# Reading a minibinder interface through replacements: exodeoxyribonuclease 7 small subunit

The starting design was an 81-residue minibinder whose two helices, joined by a loop, lay against the helices of its target, the bacterial exodeoxyribonuclease 7 small subunit. All structures and binding effects described here were computed, not measured.

Target sequence: MPEKTFEQAISELEKIVEELEKGELSLEDSIKRFEKGMKLSKLCNDKLNQVEQKMKKLVKTDDGFQLEIM

Starting design: MSADDSEKKARKFLRIFRKFIKSTKDFWKENLEPLEEDEDFDPDDPEGIEILKTLLEALEVIKELFFETVEAFKELLKELQ

Predicted starting complex, target first:
């Protein structure tokens, strides 16, 4: 099964938050939405961490960290 | 605090979070999506490096807000149970 992209995860999260904000869900459905929202928020954070690490490598390369030591 | 006050706080949080989600999605599409797709960044462009450093600062703030949002979701869920 393919992994969700950041855009897929954050768009689903946006929809969940809109549904919760309307306040028309049953208690059971609201709990399920909160739980999914927490999982999607963690997934979004994980994706942001991945990009952050890539950006840190690019900044280190500009500072000469990869002077040909290899 | 009354039940009405708790519902108002939860709805206000959700409205603020929805706006944060929208802003984060826009920020990602304009600034971070090219990096995830492995589009080339020109390391010889000093203006590009400064942009990257600015994006790293913004990214750190965004990550902290997501962490706080997860904690807020946990607290709201506890109030429902």
């Amino acid at each position: 099964m393919p992994e969700k992209t950041f855009e897929q995860a954050i768009s689903e999260l946006e929809k969940i938050v809109e549904e919760l904000e309307k306040g028309e869900l049953s208690l059971e459905d609201s709990i399920k939405r909160f739980e999914k929202g927490m999982k999607l928020s963690k997934l979004c954070n994980d994706k942001l961490n991945q990009v952050e690490q890539k950006m840190k490598k690019l900044v280190k390369t500009d500072d000469g960290f990869q002077l040909e030591i290899m | 605090m009354s039940a009405d006050d708790s519902e108002k706080k939860a709805r206000k949080f959700l409205r603020i979070f929805r706006k944060f989600i929208k802003s984060t999605k826009d920020f990602w599409k304009e600034n971070l999506e090219p990096l995830e797709e492995d589009e080339d960044f020109d390391p010889d462009d000093p203006e590009g490096i400064e942009i990257l450093k600015t994006l790293l600062e913004a990214l750190e703030v965004i990550k902290e807000l997501f962490f706080e949002t997860v904690e807020a979701f946990k607290e709201l869920l506890k109030e429902l149970q």

The binder's first helix ran along the target from Glu21 back to Phe6, then reached across to target Val51 and Met55. Its second helix followed a long stretch of the target from Asp62 back to Leu27. The interface mixed hydrophobic packing with salt bridges and hydrogen bonds. Each round tested a replacement in the working design, meaning the best design found up to that point.

## Round 1: I21L

Binder Ile21, in the first helix, rested against target Ile10, Leu13, Glu14 and Val17. Carrying I21L, the binder was predicted to bind better than the starting design, and it became the working design.

Leucine kept the same partners, while binder Lys25 gained contact with target Glu7 and a hydrogen bond to target Ser11. Leucine lacks isoleucine's branch next to the backbone, so it may have settled more easily into the helix and against this largely nonpolar patch.

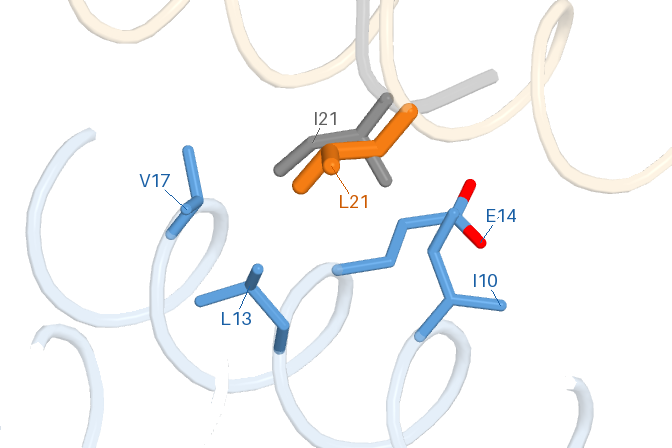
I21L with target Ile10, Leu13, Glu14 and Val17, showing the old side chain in gray, the new one in orange and target residues in blue. The close-ups each come from a single predicted structure, whose polar contacts are dashed; the description keeps to bonds found in a majority of the models.

## Round 2: R11E

Consider R11E, which reversed the charge of a first-helix arginine that hydrogen-bonded to the backbone of target Glu21 and Lys22. Relative to the working design, predicted affinity was lowered, and arginine stayed.

Binder Glu11 found no lasting partner. Binder Arg18 also lost its packing against target Glu18, and binder Lys25 lost its newly gained contacts. Glutamate cannot donate hydrogen bonds to backbone carbonyls as arginine does, and its charge probably suited this acidic stretch of the target poorly.

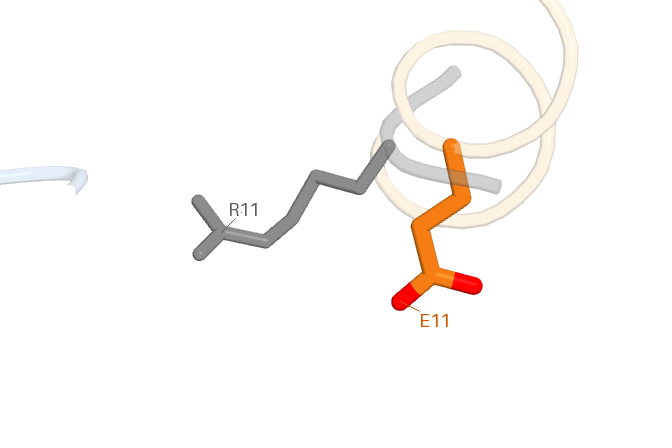
R11E, with the old binder laid onto the new pose and no target residue near enough to be drawn.

## Round 3: V70T

Binder Val70, in the second helix, only grazed target Ser41. The modelled complex between the target and the V70T variant held about as tightly as that of the working design, so valine was retained.

Threonine formed a hydrogen bond to target Ser41, while binder Lys25 lost contact with target Glu7 and binder Glu36 lost a salt bridge to target Lys47. A hydroxyl must give up water to bond at an interface, which may be why the new bond brought no net gain.

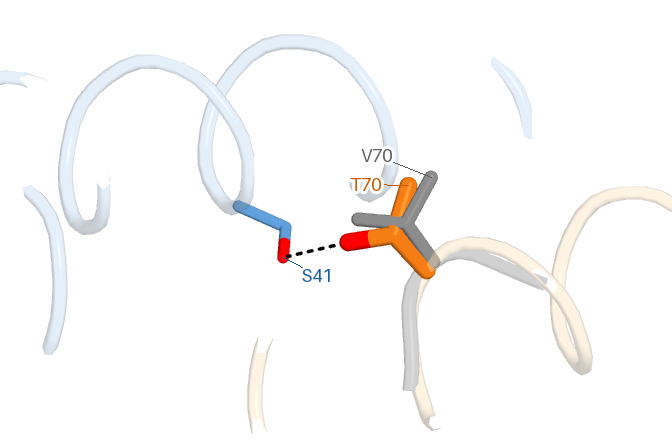
V70T beside target Ser41.

## Round 4: L80F

Near the end of the second helix, binder Leu80 lay against target Leu27 and Phe34. Introduced into the binder, L80F left the predicted affinity essentially conserved and was not carried forward.

The ring kept both partners and also reached target Ser30 and Ile31. This end of the interface seemed to accept either hydrophobic side chain, without rewarding the wider reach.

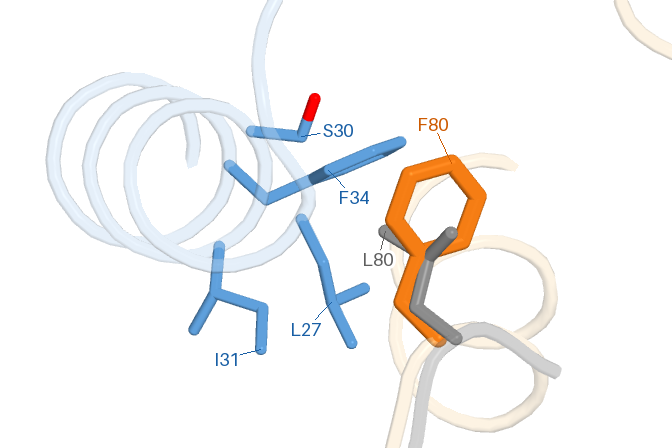
L80F with target Leu27, Ser30, Ile31 and Phe34.

## Round 5: K22G

Binder Lys22, in the first helix, made only glancing contact with target Glu14. For variant K22G, computed affinity was similar to that of the working design, which stayed as it was.

Glycine remained just within reach of the same glutamate. The lysine side chain probably contributed little, and glycine's usual tendency to loosen a helix did not show in the outcome.

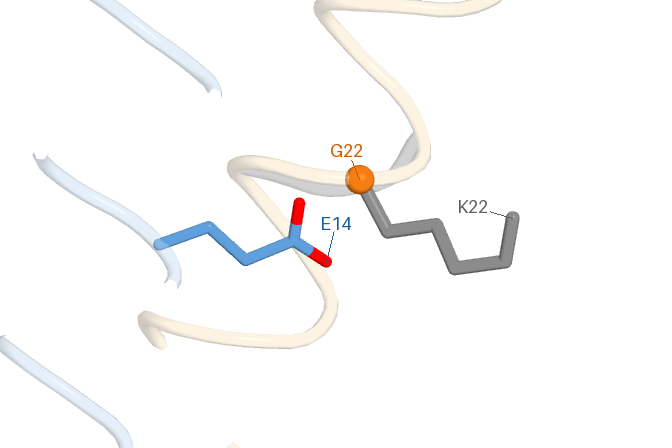
K22G near target Glu14.

## Round 6: W28S

W28S removed a bulky first-helix ring that sat against target Phe6, Leu48 and Val51. Predicted binding moved in no clear direction, and the working design kept its tryptophan.

Serine touched only target Phe6, and binder Thr24, Lys25 and Leu32 each lost an interaction. However, binder Leu59 reached target Met55, binder Ile62 met target Leu48, and binder Lys63 gained a backbone hydrogen bond with target Asn45. These second-helix gains may have made up for the missing ring.

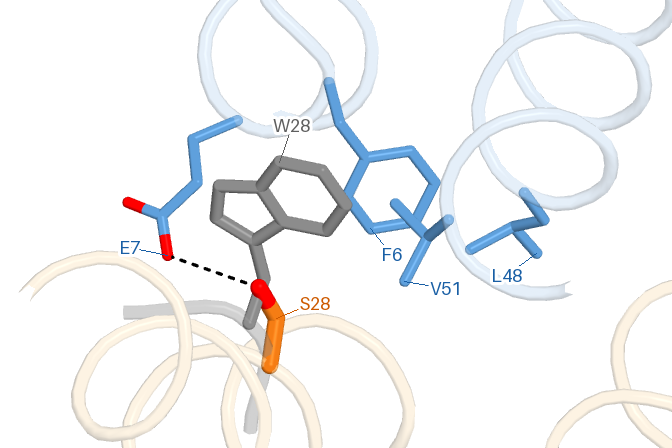
W28S with target Phe6, Glu7, Leu48 and Val51.

## Round 7: L21F

Binder Leu21, adopted in round 1, contacted target Ile10, Leu13, Glu14 and Val17. Carrying L21F, the binder was expected to bind much like the working design, so leucine remained.

Phenylalanine kept the hydrophobic partners but lost target Glu14, amid mixed gains and losses elsewhere. Its parity with leucine fitted the idea that this site preferred a nonpolar side chain without a branch next to the backbone, with some latitude in size.

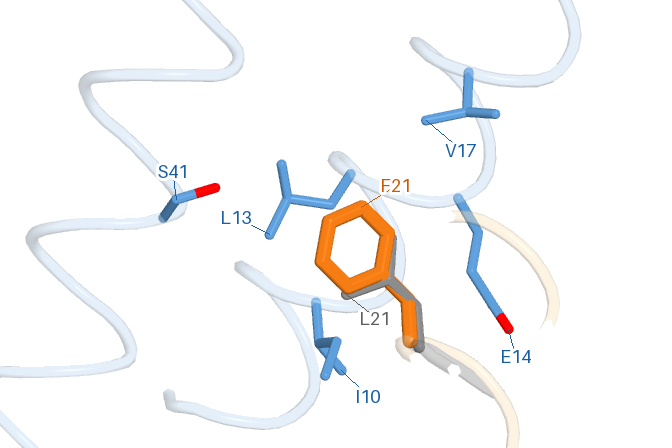
L21F among target Ile10, Leu13, Glu14, Val17 and Ser41.

## Round 8: R15Q

Consider R15Q, at a first-helix arginine that leaned on target Glu21. Predicted affinity was neither appreciably raised nor lowered, and the working design was unchanged.

Glutamine merely brushed that glutamate. Binder Leu77 gained contact with target Met38, while binder Lys25 and Glu36 lost their links to target Glu7 and Lys47, respectively. A positive charge here appeared dispensable despite the acidic neighbor.

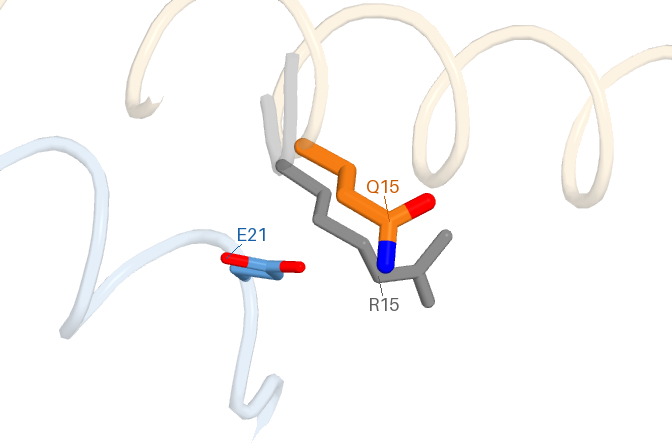
R15Q beside target Glu21.

## Round 9: R15M

R15M put a nonpolar chain in place of the same binder arginine, which still rested on target Glu21. The resulting complex was modelled to hold about as tightly as that of the working design, and methionine was not adopted.

It preserved the packing against target Glu21, although binder Lys25 again lost target Glu7. With arginine, glutamine and methionine faring alike, neither charge nor close packing seemed decisive at this position.

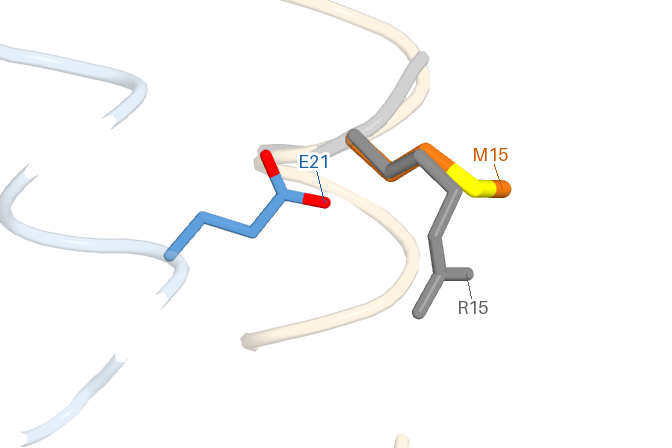
R15M beside target Glu21.

## Round 10: L56K

Binder Leu56, in the second helix, nestled against target Glu52, Met55 and Lys56. Introduced into the binder, L56K severely compromised predicted affinity and was discarded.

The new lysine formed a salt bridge with target Glu52, hydrogen-bonded to target Asn49 and touched target Leu48, but it left target Met55 and Lys56. The whole pose shifted, with binder Thr24, Leu32 and Lys53 losing contacts as binder Leu14 and Pro43 gained others. A charge was probably hard to accommodate where leucine had been, and the new polar bonds apparently could not repay the disrupted packing.

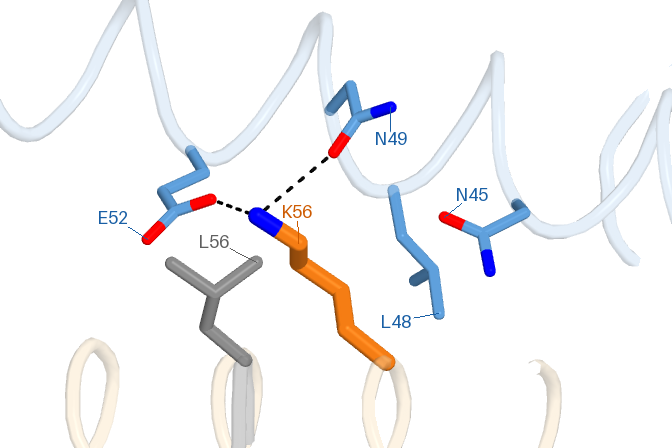
L56K with target Asn45, Leu48, Asn49 and Glu52, the old binder laid onto the new pose.

## Round 11: L76I

Binder Leu76, late in the second helix, touched target Phe34. Variant L76I had a computed affinity similar to that of the working design and was set aside.

Isoleucine met the same ring. Hydrophobic character seemed to matter more than branching here, in contrast to binder position 21.

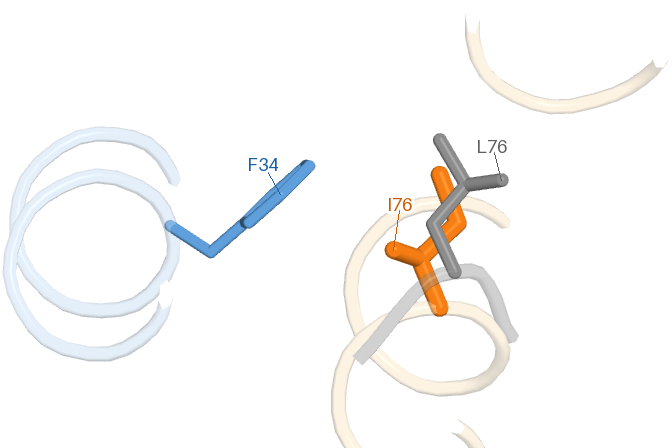
L76I next to target Phe34.

## Round 12: F73V

F73V shortened a second-helix side chain that lay across target Phe34 and Met38. The direction of predicted binding was downward, so the working design kept phenylalanine.

Valine held on to target Phe34 but lost Met38. Farther away, binder Leu32, Glu36 and Phe41 lost their interactions with target Met55, Lys47 and Leu58, respectively. Valine was probably too short to span this hydrophobic patch, which may have altered how the rest of the binder sat.

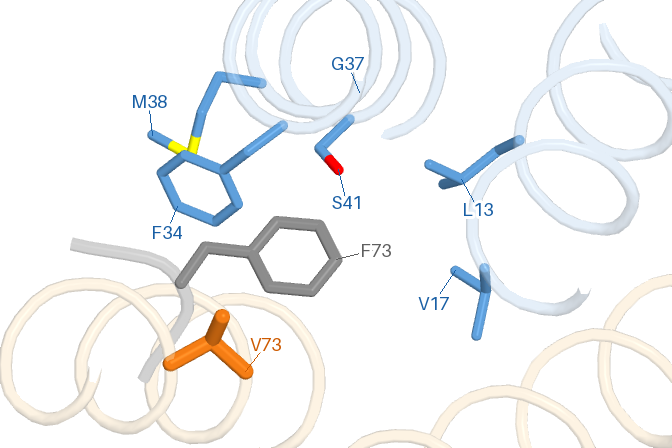
F73V with target Leu13, Val17, Phe34, Gly37, Met38 and Ser41.

## Round 13: Q81I

Gln81, the binder's C-terminal residue, scarcely reached target Ile31. Carrying Q81I, the binder was predicted to bind about as well as the working design, and glutamine stayed.

Isoleucine made no persistent contact with the target. Binder Val70 gained packing against target Ser41, while binder Lys25 and Glu36 each lost an interaction. The chain end may have been too mobile to hold a hydrophobic group in place.

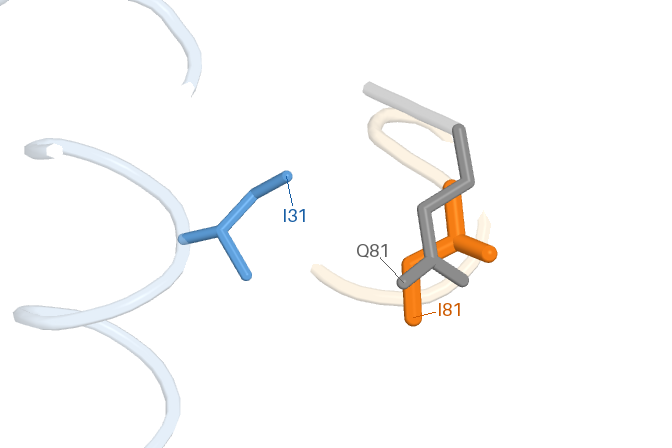
Q81I near target Ile31.

## Round 14: L14V

Consider L14V, at a first-helix leucine tucked against target Val17, Leu20 and Glu21. Relative to the working design, predicted affinity was sharply lowered, and leucine was retained.

Valine kept those partners and even added target Phe34. Binder Val70 gained contacts and binder Arg18 traded target Glu18 for Val17, but binder Leu21 and Thr24 both lost target Ile10. The contacts alone did not explain so large a drop. Possibly the shorter, branched side chain changed the seating of the first helix.

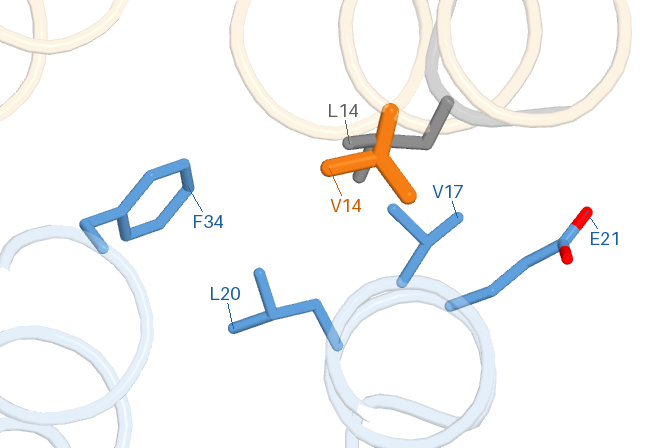
L14V with target Val17, Leu20, Glu21 and Phe34.

## Round 15: D38Q

Binder Asp38, in the connecting loop, formed a salt bridge with target Lys54. The complex with the D38Q variant was predicted to be about as tight as that of the working design, so the replacement was not kept.

Glutamine gave up the bridge and only skimmed the lysine. Charge pairs exposed to water often contribute little, as was probably the case here.

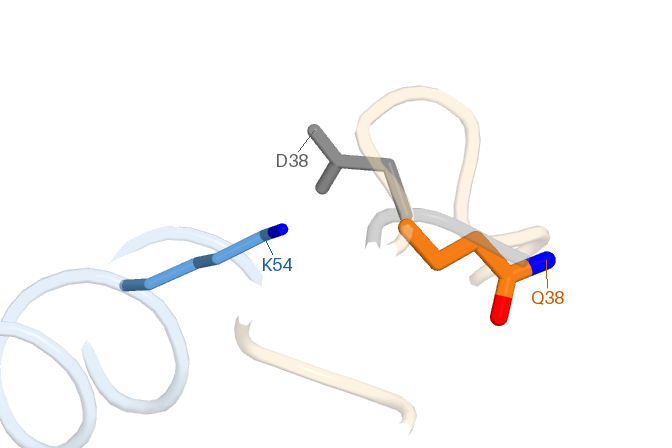
D38Q near target Lys54.

## Round 16: P43I

Binder Pro43, also in the loop, had no stable contact with the target. Introduced into the binder, P43I improved predicted affinity, and this variant became the working design.

Isoleucine had no stable target contact either. Elsewhere, binder Leu35 gained packing against target Val51, binder Glu36 hydrogen-bonded to the backbone of target Phe6, and binder Val70 settled against target Ser41. The benefit was presumably indirect: removing proline's backbone restriction may have let the loop position the helices more favorably.

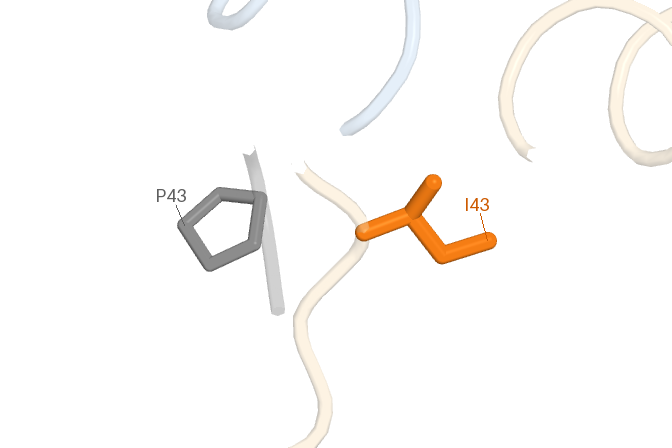
P43I, with no target residue near enough to be drawn.

## Round 17: F66A

Binder Phe66, midway along the second helix, covered target Ser41, Cys44, Asn45 and Leu48. For variant F66A, computed affinity was far lower than that of the new working design, and phenylalanine stayed.

Alanine had no lasting hold on the target. In the other helix, binder Arg15, Arg18 and Leu21 lost packing against target Glu21, Glu18 and Val17, respectively. Removing the ring likely left a central gap that unsettled both helices.

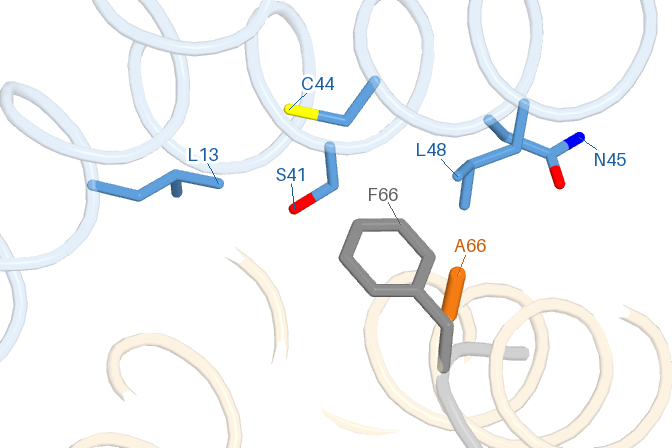
F66A with target Leu13, Ser41, Cys44, Asn45 and Leu48.

## The final design

The best design overall carried I21L/P43I. It was predicted to bind far better than the starting design, and its interface was modelled with confidence.

Final sequence: MSADDSEKKARKFLRIFRKFLKSTKDFWKENLEPLEEDEDFDIDDPEGIEILKTLLEALEVIKELFFETVEAFKELLKELQ

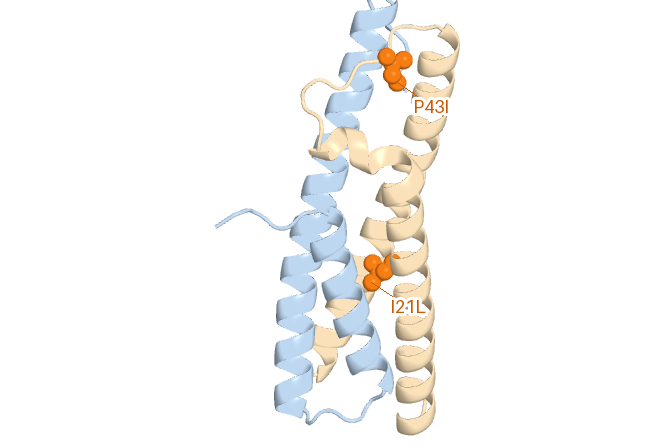
The whole final complex, with the target in pale blue, the binder in pale orange and the I21L/P43I side chains as orange spheres.

## What this target wanted from a binder

The predictions favored substantial hydrophobic side chains on both binder helices. Among the positions tested, the interface depended most on binder Leu14 against target Val17 and Leu20, binder Leu56 against target Met55, and binder Phe66 against target Cys44 and Leu48. Binder Phe73 also mattered, spanning target Phe34 and Met38, as did binder Arg11, which offered hydrogen bonds to the target backbone at Glu21 and Lys22.

At binder position 21, the predictions preferred leucine to isoleucine, with phenylalanine about equal to leucine. At loop position 43 they preferred isoleucine to proline, even without direct contact. Binder positions 15, 22, 28, 38, 70, 76, 80 and 81 tolerated the replacements tried, and an added contact or hydrogen bond did not reliably raise predicted affinity.

The changes to avoid, according to the predictions, were shrinking the hydrophobic side chains at binder positions 14, 66 and 73, putting lysine at 56, and reversing the charge at 11.